The target is an endonuclease, an enzyme that cuts within nucleic acid chains, from the Bacteroidota/Chlorobiota group of bacteria. The sequence may represent just one domain of it.

Target: MAAYTYIVTNPGRKVLYVGVTNDLRRRIVEHYLERGSQKSFAGRYYCFNLIWYDSFPSMHEAIQAEKRIKGKKRKWKEDLVSQINPSWNFLNKEVLGEWPPNKTQPPKSS

Starting design, a 71-residue minibinder: DLENLPEEERIELFSQALGRLIEELGGVDRYSDAEDAHKALKKEYNADPDGYRRRMRRLMRKFRRERLAAQ

Predicted structure:
Amino acid sequence: MAAYTYIVTNPGRKVLYVGVTNDLRRRIVEHYLERGSQKSFAGRYYCFNLIWYDSFPSMHEAIQAEKRIKGKKRKWKEDLVSQINPSWNFLNKEVLGEWPPNKTQPPKSS
Amino acid sequence: DLENLPEEERIELFSQALGRLIEELGGVDRYSDAEDAHKALKKEYNADPDGYRRRMRRLMRKFRRERLAAQ
Repeated sequence: MAAYTYIVTNPGRKVLYVGVTNDLRRRIVEHYLERGSQKSFAGRYYCFNLIWYDSFPSMHEAIQAEKRIKGKKRKWKEDLVSQINPSWNFLNKEVLGEWPPNKTQPPKSS
Repeated sequence: DLENLPEEERIELFSQALGRLIEELGGVDRYSDAEDAHKALKKEYNADPDGYRRRMRRLMRKFRRERLAAQ
């Protein structure tokens, strides 16, 4: 099973949220369904637009990558994203095949 | 007014207004992560909740007017 480290942002690309998951498609849908919720930072600031991700053989490795990225300054994170996504395109449709998701059922990694 | 807009448009205006407020607080270099942004914005909110809400609404209306004028 692959693990993922990823970055989502708000529509204005001002606030970044770095996360880790073993199911990227499900996690990105969760961020979208949580939009506007006061219960999470990503939800509060509408961070559901995927701009970067990478895969790892284990959750341990993905967590280590998450910790490194979170510890870096904004410029470093911008350079990381721009290296593979120079236009900062929202990758949601590319990854999920369909965007926004059907609100009644989040996608699964089957 | 703002309440009558489609959700997607309201989210975009909110995101734009939030970006302006973050810039006024010191810019994205200081508040790049959601947690850091939240702490700074919560401090602003706690100092004057009604003023914060008015400022956010004013910014959203300003950006909506700018979008309409650009059409």

The target's site combines an aromatic patch (Phe41, Tyr45 and Tyr46), a strand carrying Leu16 and Tyr17, and a loop running from Asn10 to Val15. Around these lie positively charged side chains, including Lys14, Arg35, Arg74 and Lys77. The binder faces the site with its first two helices and the loop between them.

All structures here are modelled, so read every effect on binding as a prediction, with nothing measured. Each step is made on the running best and compared with it.

## Step 1: Position 7

If I introduce alanine in place of Glu7, in the binder's first helix, does predicted binding go down?

Result: Yes, it drops sharply. Glu7 forms a salt bridge with target Arg35, which alanine cannot do, and the mutant has no reliable docked position. That charge pair probably helps anchor the helix, and Glu7 stays.

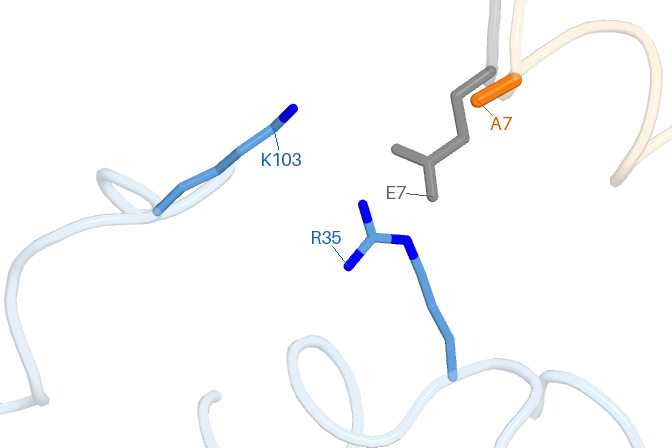
Alanine in place of Glu7 near target Arg35 and Lys103, with the old side chain gray, the new one orange and target residues blue. The close-ups each come from a single predicted structure, whose polar contacts are dashed; the description keeps to bonds found in a majority of the models.

## Step 2: Position 14

Would the binder be expected to bind better or worse with aspartate in place of Phe14, in the first helix?

Result: Worse, apparently. Phe14 rests against target Tyr46. Aspartate keeps contact and adds a hydrogen bond, but this seems poor compensation for trading a broad nonpolar ring for a charge that prefers water. We keep Phe14.

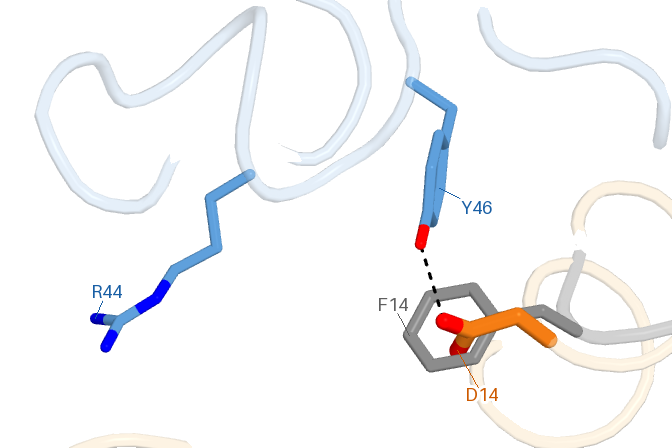
Aspartate in place of Phe14, with target Arg44 and Tyr46.

## Step 3: Position 29

Is predicted binding impaired by glutamate in place of Asp29, in the binder's connecting loop?

Result: Not at all; it's enhanced, and this becomes the running best. Both residues only graze target Arg74, so the contacts don't explain the gain. The longer side chain may place its negative charge more favorably near this basic region.

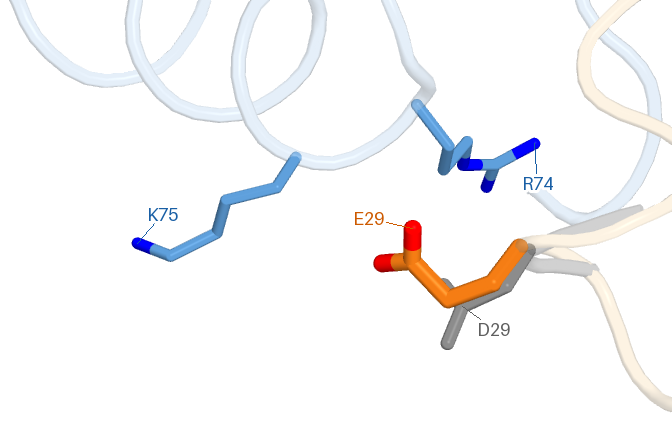
Glutamate in place of Asp29, with target Arg74 and Lys75.

## Step 4: Positions 12 and 38

Can isoleucine in place of Glu12 (first helix) and tyrosine in place of His38 (second helix) be regarded as beneficial for engaging the target?

Result: No, the pair is predicted to be highly detrimental and is discarded. Position 12 loses a faint contact with target Pro11. Tyr38 still lies against target Phe41, Arg44 and Tyr45, but lacks histidine's hydrogen bond to Tyr45. That bond may matter, though either mutation could be responsible.

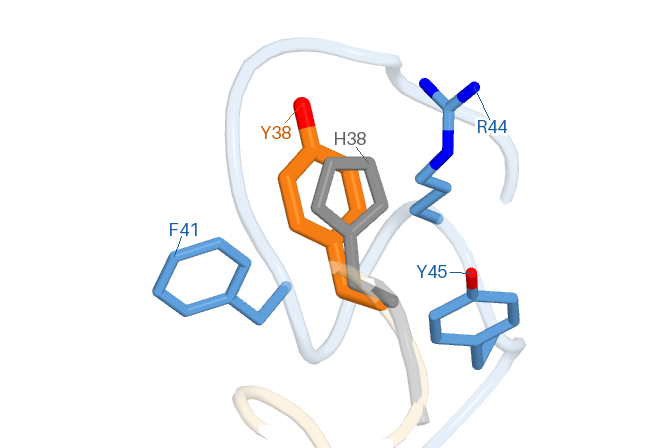
Tyrosine in place of His38, with target Phe41, Arg44 and Tyr45.

## Step 5: Positions 19, 23 and 33

Suppose I put phenylalanine in place of Gly19 and glutamine in place of Glu23, both in the first helix, plus glutamine in place of the loop's Asp33. Does predicted binding fall?

Result: Yes, steeply, and none is kept. No convincing complex emerges. Glu23 gives up the charge behind its salt bridge to target Lys14, Asp33 loses its charge near Lys77, and a large ring appears where glycine skims Lys14. We cannot separate these effects.

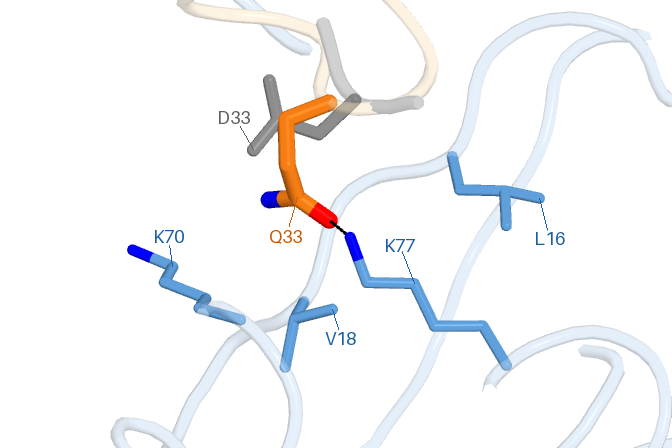
Glutamine in place of Asp33, with target Leu16, Val18, Lys70 and Lys77.

## Step 6: Positions 11, 19 and 22

Should we expect better or worse binding with arginine in place of both Ile11 and Gly19, and phenylalanine in place of Ile22, all in the first helix?

Result: Much worse, so the running best stands. Ile11 normally nestles against target Pro11 and Tyr46, while Gly19 and Ile22 brush Lys14 and Val15 respectively. The mutant's placement is uncertain. Added bulk, or added positive charge facing a basic site, could be the cause.

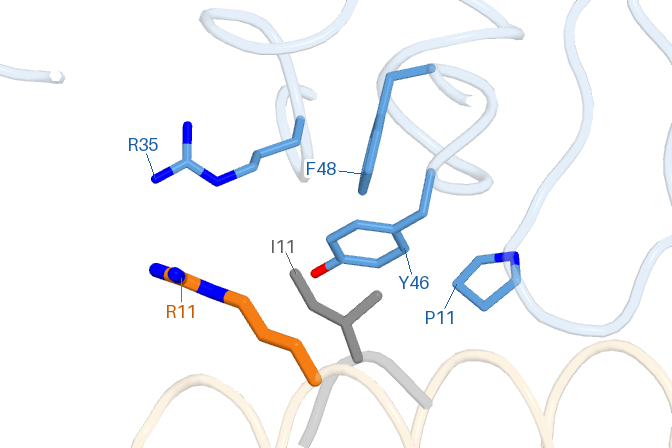
Arginine in place of Ile11, overlaid on the earlier design's pose, with target Pro11, Arg35, Tyr46 and Phe48.

## Step 7: Positions 28 and 29

Is modelled binding impaired by glycine in place of Val28 together with aspartate in place of Glu29, both in the loop?

Result: Yes, severely, and both are rejected. Val28 sits against target Lys14 and Arg74, whose long side chains offer nonpolar surface, and glycine loses these contacts. Asp29 still just reaches Arg74, but it undoes the gain of step 3, so the valine probably explains only part of the loss.

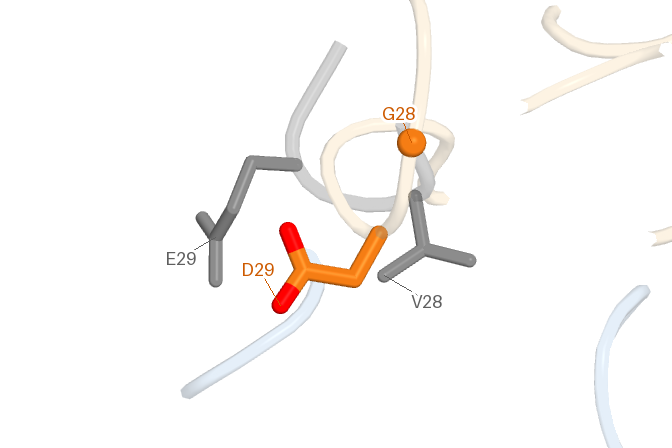
Glycine in place of Val28 and aspartate in place of Glu29, with the old binder overlaid on the new pose and no target residue near enough to draw.

## Step 8: Positions 32, 33 and 37

Does the target engage more favorably with tyrosine in place of Ser32 and isoleucine in place of Asp33, in the loop, plus methionine in place of Ala37, in the second helix?

Result: No, the set is computed to be very harmful and is dropped. The binder settles differently. Tyr32 leans on target Lys73 and Arg74 without serine's hydrogen bond to Lys77. Ile33 only skims Lys70, and Met37 brushes Lys14 and Val15 instead of Tyr45. Together, the larger residues may not fit the original arrangement.

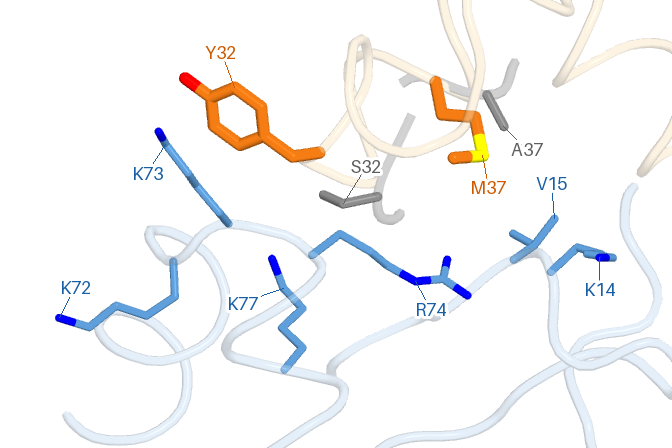
Tyrosine in place of Ser32 and methionine in place of Ala37, with target Lys14, Val15, Lys72, Lys73, Arg74 and Lys77.

## Step 9: Positions 37 and 46

If I introduce valine in place of Ala37 and aspartate in place of Asn46, both in the second helix, does predicted binding go down?

Result: No, it goes up greatly, and both join the running best. Ala37 hardly reaches target Tyr45, whereas valine fits against Val15, plausibly filling a small nonpolar gap. Position 46 has no lasting target contact either way, although its new charge could contribute from a distance.

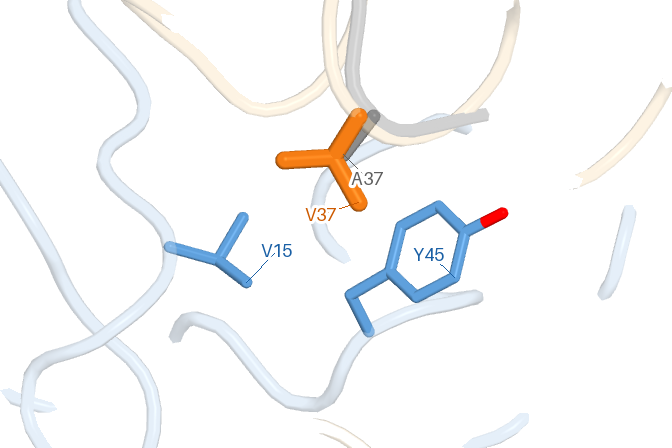
Valine in place of Ala37, with target Val15 and Tyr45.

## Step 10: Position 32

Would modelled binding be better or worse with glycine in place of the loop's Ser32?

Result: Worse, so serine stays. In the running best, Ser32 hydrogen-bonds to target Lys77 and the backbone of Lys72. Glycine instead uses its backbone to bond with Leu16 and Arg74. The missing hydroxyl, or a floppier loop, may outweigh those new bonds.

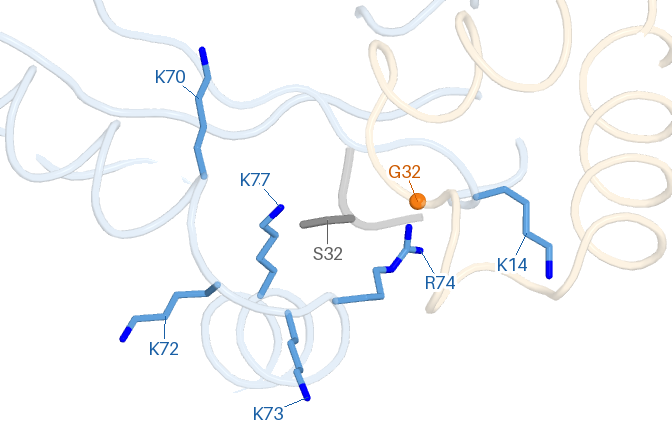
Glycine in place of Ser32, with target Lys14, Lys70, Lys72, Lys73, Arg74 and Lys77.

## Step 11: Position 15

Is predicted binding impaired by lysine in place of Ser15, in the first helix?

Result: Yes, badly, and the mutation is discarded. Ser15 tucks against target Pro11 and hydrogen-bonds to Asn10 and the backbone of Gly12. With lysine, no dependable binding arrangement is found. A long, charged side chain probably cannot fit so close to this target loop.

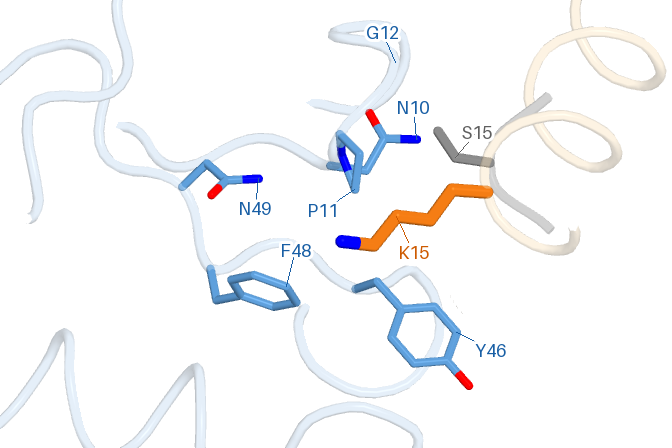
Lysine in place of Ser15, overlaid on the earlier design's pose, with target Asn10, Pro11, Gly12, Tyr46, Phe48 and Asn49.

## Step 12: Positions 32 and 38

Can we count tyrosine in place of the loop's Ser32, with phenylalanine in place of the second helix's His38, as beneficial?

Result: No, the pair is predicted to be strongly detrimental, and neither is kept. Tyr32 loses serine's hydrogen bonds and holds no stable contact. Phe38 meets target Val15, Phe41 and Tyr45 but cannot hydrogen-bond to Tyr45, and binder Val37 loses its hold on Val15. This echoes steps 4 and 8 without isolating either mutation.

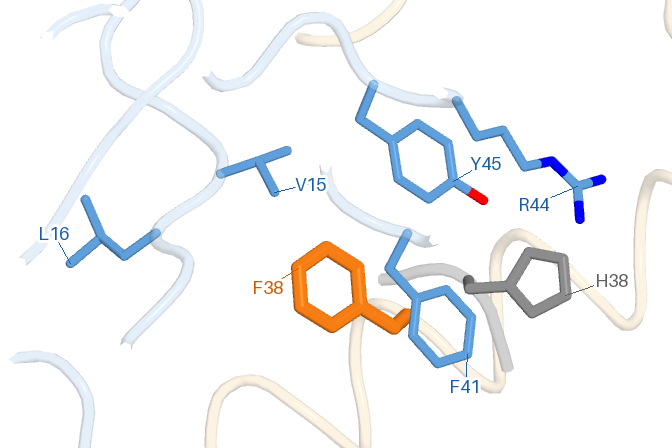
Phenylalanine in place of His38, with target Val15, Leu16, Phe41, Arg44 and Tyr45.

## Step 13: Positions 4, 21 and 41

Suppose I put aspartate in place of Asn4, near the binder's N-terminus, and isoleucine in place of both Leu21 (first helix) and Leu41 (second helix). Does predicted binding drop?

Result: No, it rises, and all three enter the running best. Positions 4 and 21 have no persistent target contact, and Ile41 touches target Tyr45 less than leucine does. Meanwhile, binder Ser32 exchanges its bonds with Lys72 and Lys77 for bonds with Arg74 and the Leu16 backbone. The benefit may be indirect, and no single mutation can claim it.

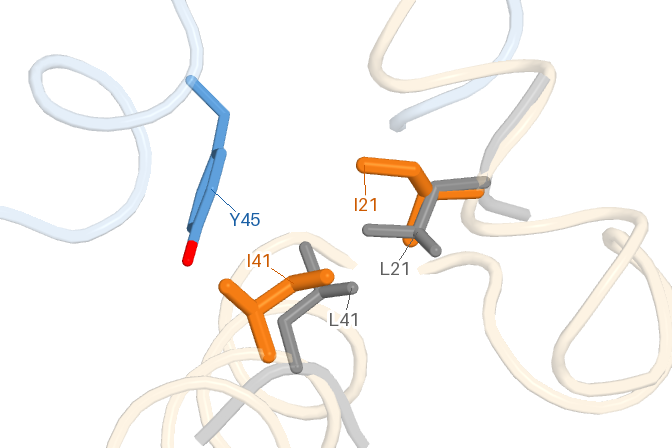
Isoleucine in place of Leu41 and of Leu21, with target Tyr45.

## Step 14: Positions 29 and 34

Is binding expected to be better or worse with leucine in place of both Glu29, in the loop, and Ala34, in the second helix?

Result: Worse, and both are set aside. Leu29 lies more fully against target Arg74 and Lys75. Leu34 keeps alanine's Phe41 contact and backbone bond to Leu16, adding Val15, Tyr17, Ala42 and Tyr45. However, binder Ser32 lets go of Leu16 and Arg74 and bonds to Lys77. The extra contact apparently cannot offset a rearranged loop or a lost negative charge.

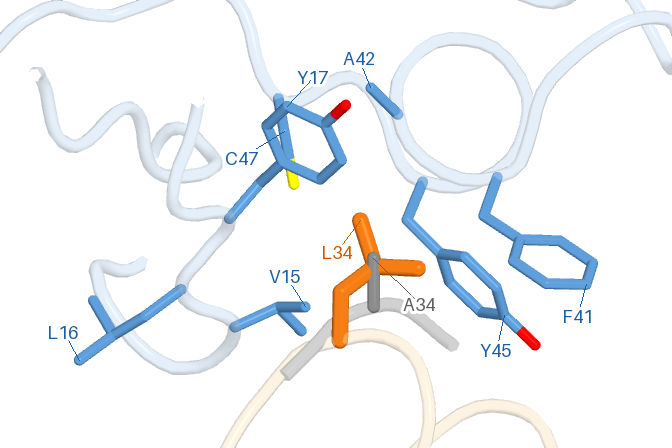
Leucine in place of Ala34, with target Val15, Leu16, Tyr17, Phe41, Ala42, Tyr45 and Cys47.

## Step 15: Positions 15 and 62

Is modelled binding impaired by alanine in place of Ser15 (first helix) and arginine in place of Lys62 (third helix)?

Result: No, it's roughly preserved, and the running best is unchanged. Ala15 stays against target Pro11 without the hydrogen bonds to Asn10 and Gly12, while position 62 remains out of regular contact. Taken with step 11, this suggests that small size matters more than hydrogen bonding at position 15.

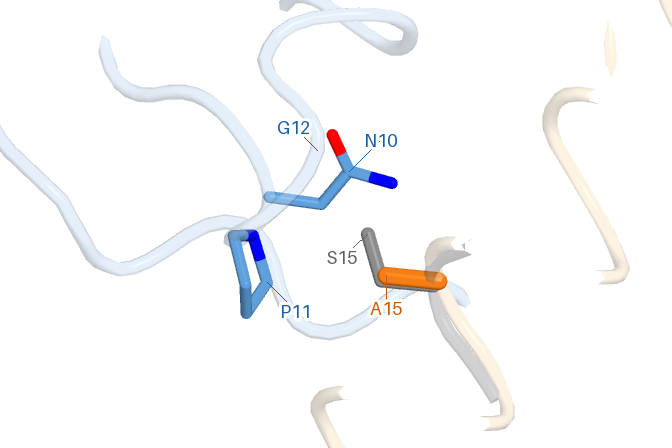
Alanine in place of Ser15, with target Asn10, Pro11 and Gly12.

## Step 16: Position 33

Can proline in place of the loop's Asp33 be regarded as helpful for engaging the target?

Result: No, it is predicted to be very damaging, and Asp33 stays. By now the aspartate forms a salt bridge with target Lys77, while proline merely grazes Lys70 and Lys77. Binder Val28 also loses Lys14, and Ser32 trades its bonds to Leu16 and Arg74 for one to the Lys72 backbone. Both the lost charge and proline's constrained backbone probably contribute.

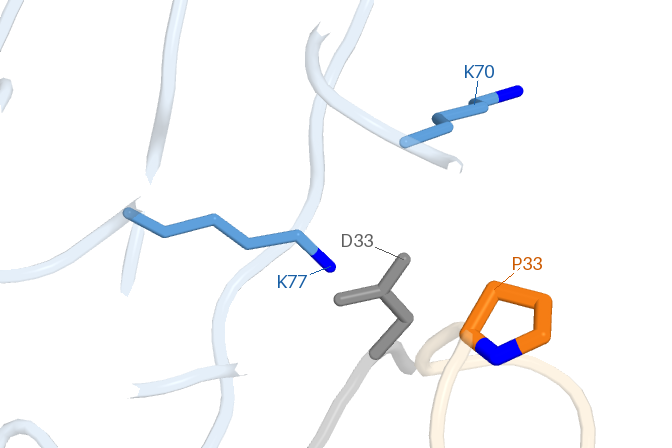
Proline in place of Asp33, with the old binder overlaid on the new pose, beside target Lys70 and Lys77.

## Step 17: Position 19

If I introduce glutamine in place of Gly19, in the first helix, does predicted binding decline?

Result: Yes, substantially, so glycine remains. Glutamine presses against target Lys14, and contacts appear between binder Phe14 and target Tyr45, and between binder Glu29 and target Arg74. These gains don't explain the loss. Perhaps the helix needs glycine's clearance, which would also fit steps 5 and 6.

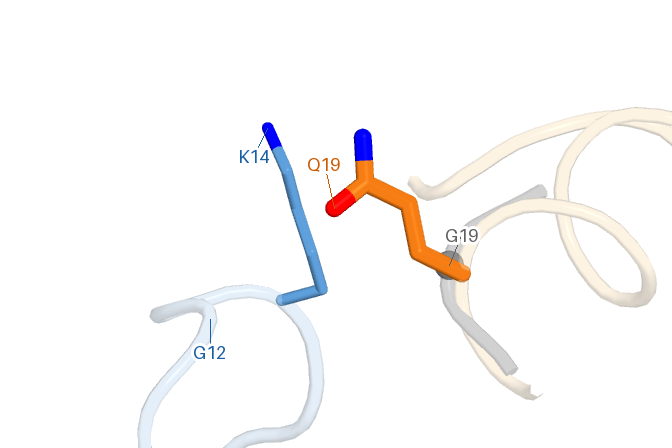
Glutamine in place of Gly19, with target Gly12 and Lys14.

## Step 18: Positions 7, 32 and 33

Would the binder be predicted to fare better or worse with glutamine in place of both Glu7 (first helix) and Asp33 (loop), and asparagine in place of Ser32 (loop)?

Result: Far worse, and none is carried forward. Gln7 reduces the salt bridge with target Arg35 to a hydrogen bond, and Gln33 loses the one with Lys77. Asn32 leaves Leu16 and Arg74 for Lys73 and Lys77. Neutral amides seem poor substitutes for the acids, though the serine mutation may share the blame.

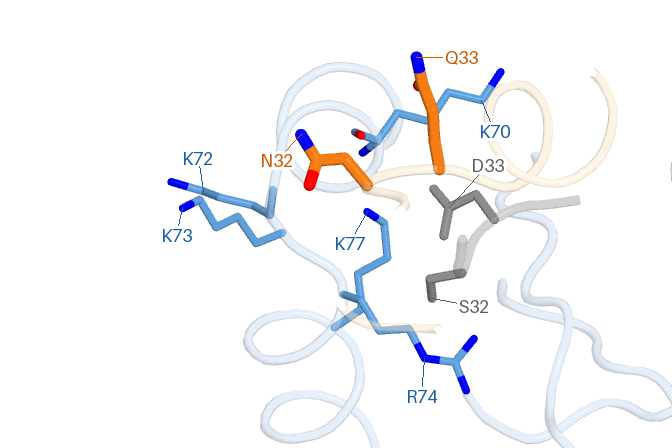
Asparagine in place of Ser32 and glutamine in place of Asp33, with the old binder overlaid on the new pose, beside target Lys70, Lys72, Lys73, Arg74 and Lys77.

## Step 19: Positions 29, 37 and 41

Is predicted binding impaired by aspartate in place of the loop's Glu29, with alanine in place of Val37 and leucine in place of Ile41 in the second helix?

Result: Yes, heavily, so these returns to the starting residues are rejected. Leu41 regains fuller contact with target Tyr45, and Asp29 still skims Arg74. But Ala37 loses valine's contacts with Val15 and Tyr45, and binder Ser32 loses its bonds to Leu16 and Arg74. This supports a role for Val37 without singling it out.

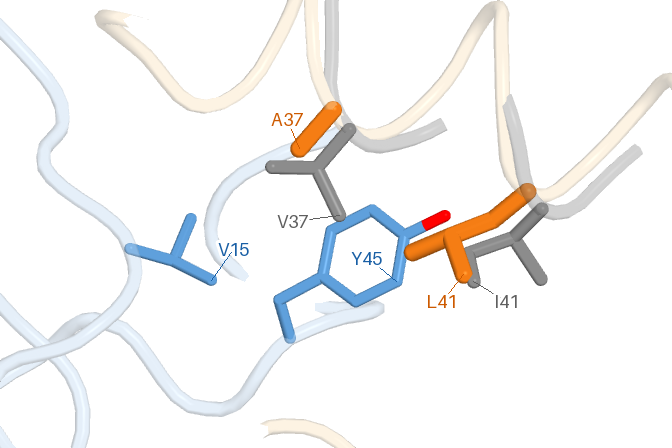
Alanine in place of Val37 and leucine in place of Ile41, with target Val15 and Tyr45.

## What this target wants

The best design overall comes from step 13: DLEDLPEEERIELFSQALGRIIEELGGVERYSDAEDVHKAIKKEYDADPDGYRRRMRRLMRKFRRERLAAQ

It differs from the start at Asp4, Ile21, Glu29, Val37, Ile41 and Asp46. It is predicted to bind far better, with a confidently modelled interface.

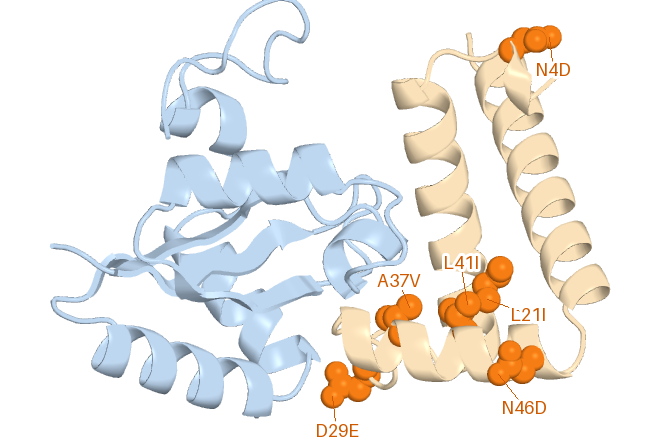
The final complex, with the target pale blue, the binder pale orange and side chains that differ from the start shown as orange spheres.

The predictions favor nonpolar contact with the target's aromatic patch. Binder Ile11 and Phe14 cover target Tyr46, Leu18 meets Tyr45, and the compact Val37 spans Val15 and Tyr45. Binder Ala34 and Glu35 lie against target Phe41, while His38 offers both a ring and a hydrogen bond to Tyr45.

Facing the target's positive charges, the models favor acids: binder Glu7 for Arg35, Asp33 for Lys77, and glutamate over aspartate at position 29. They also favor Val28 against target Lys14 and Arg74, and a small, polar Ser32, which joins Ala34 in bonding to the target's Leu16 backbone.

Near the target loop from Asn10 to Lys14, the preference is for little bulk, with serine or alanine at binder position 15 and glycine at 19. The predictions argue against enlarging those residues, removing the salt bridges, placing a charge at position 14, or assuming that more contact means tighter binding.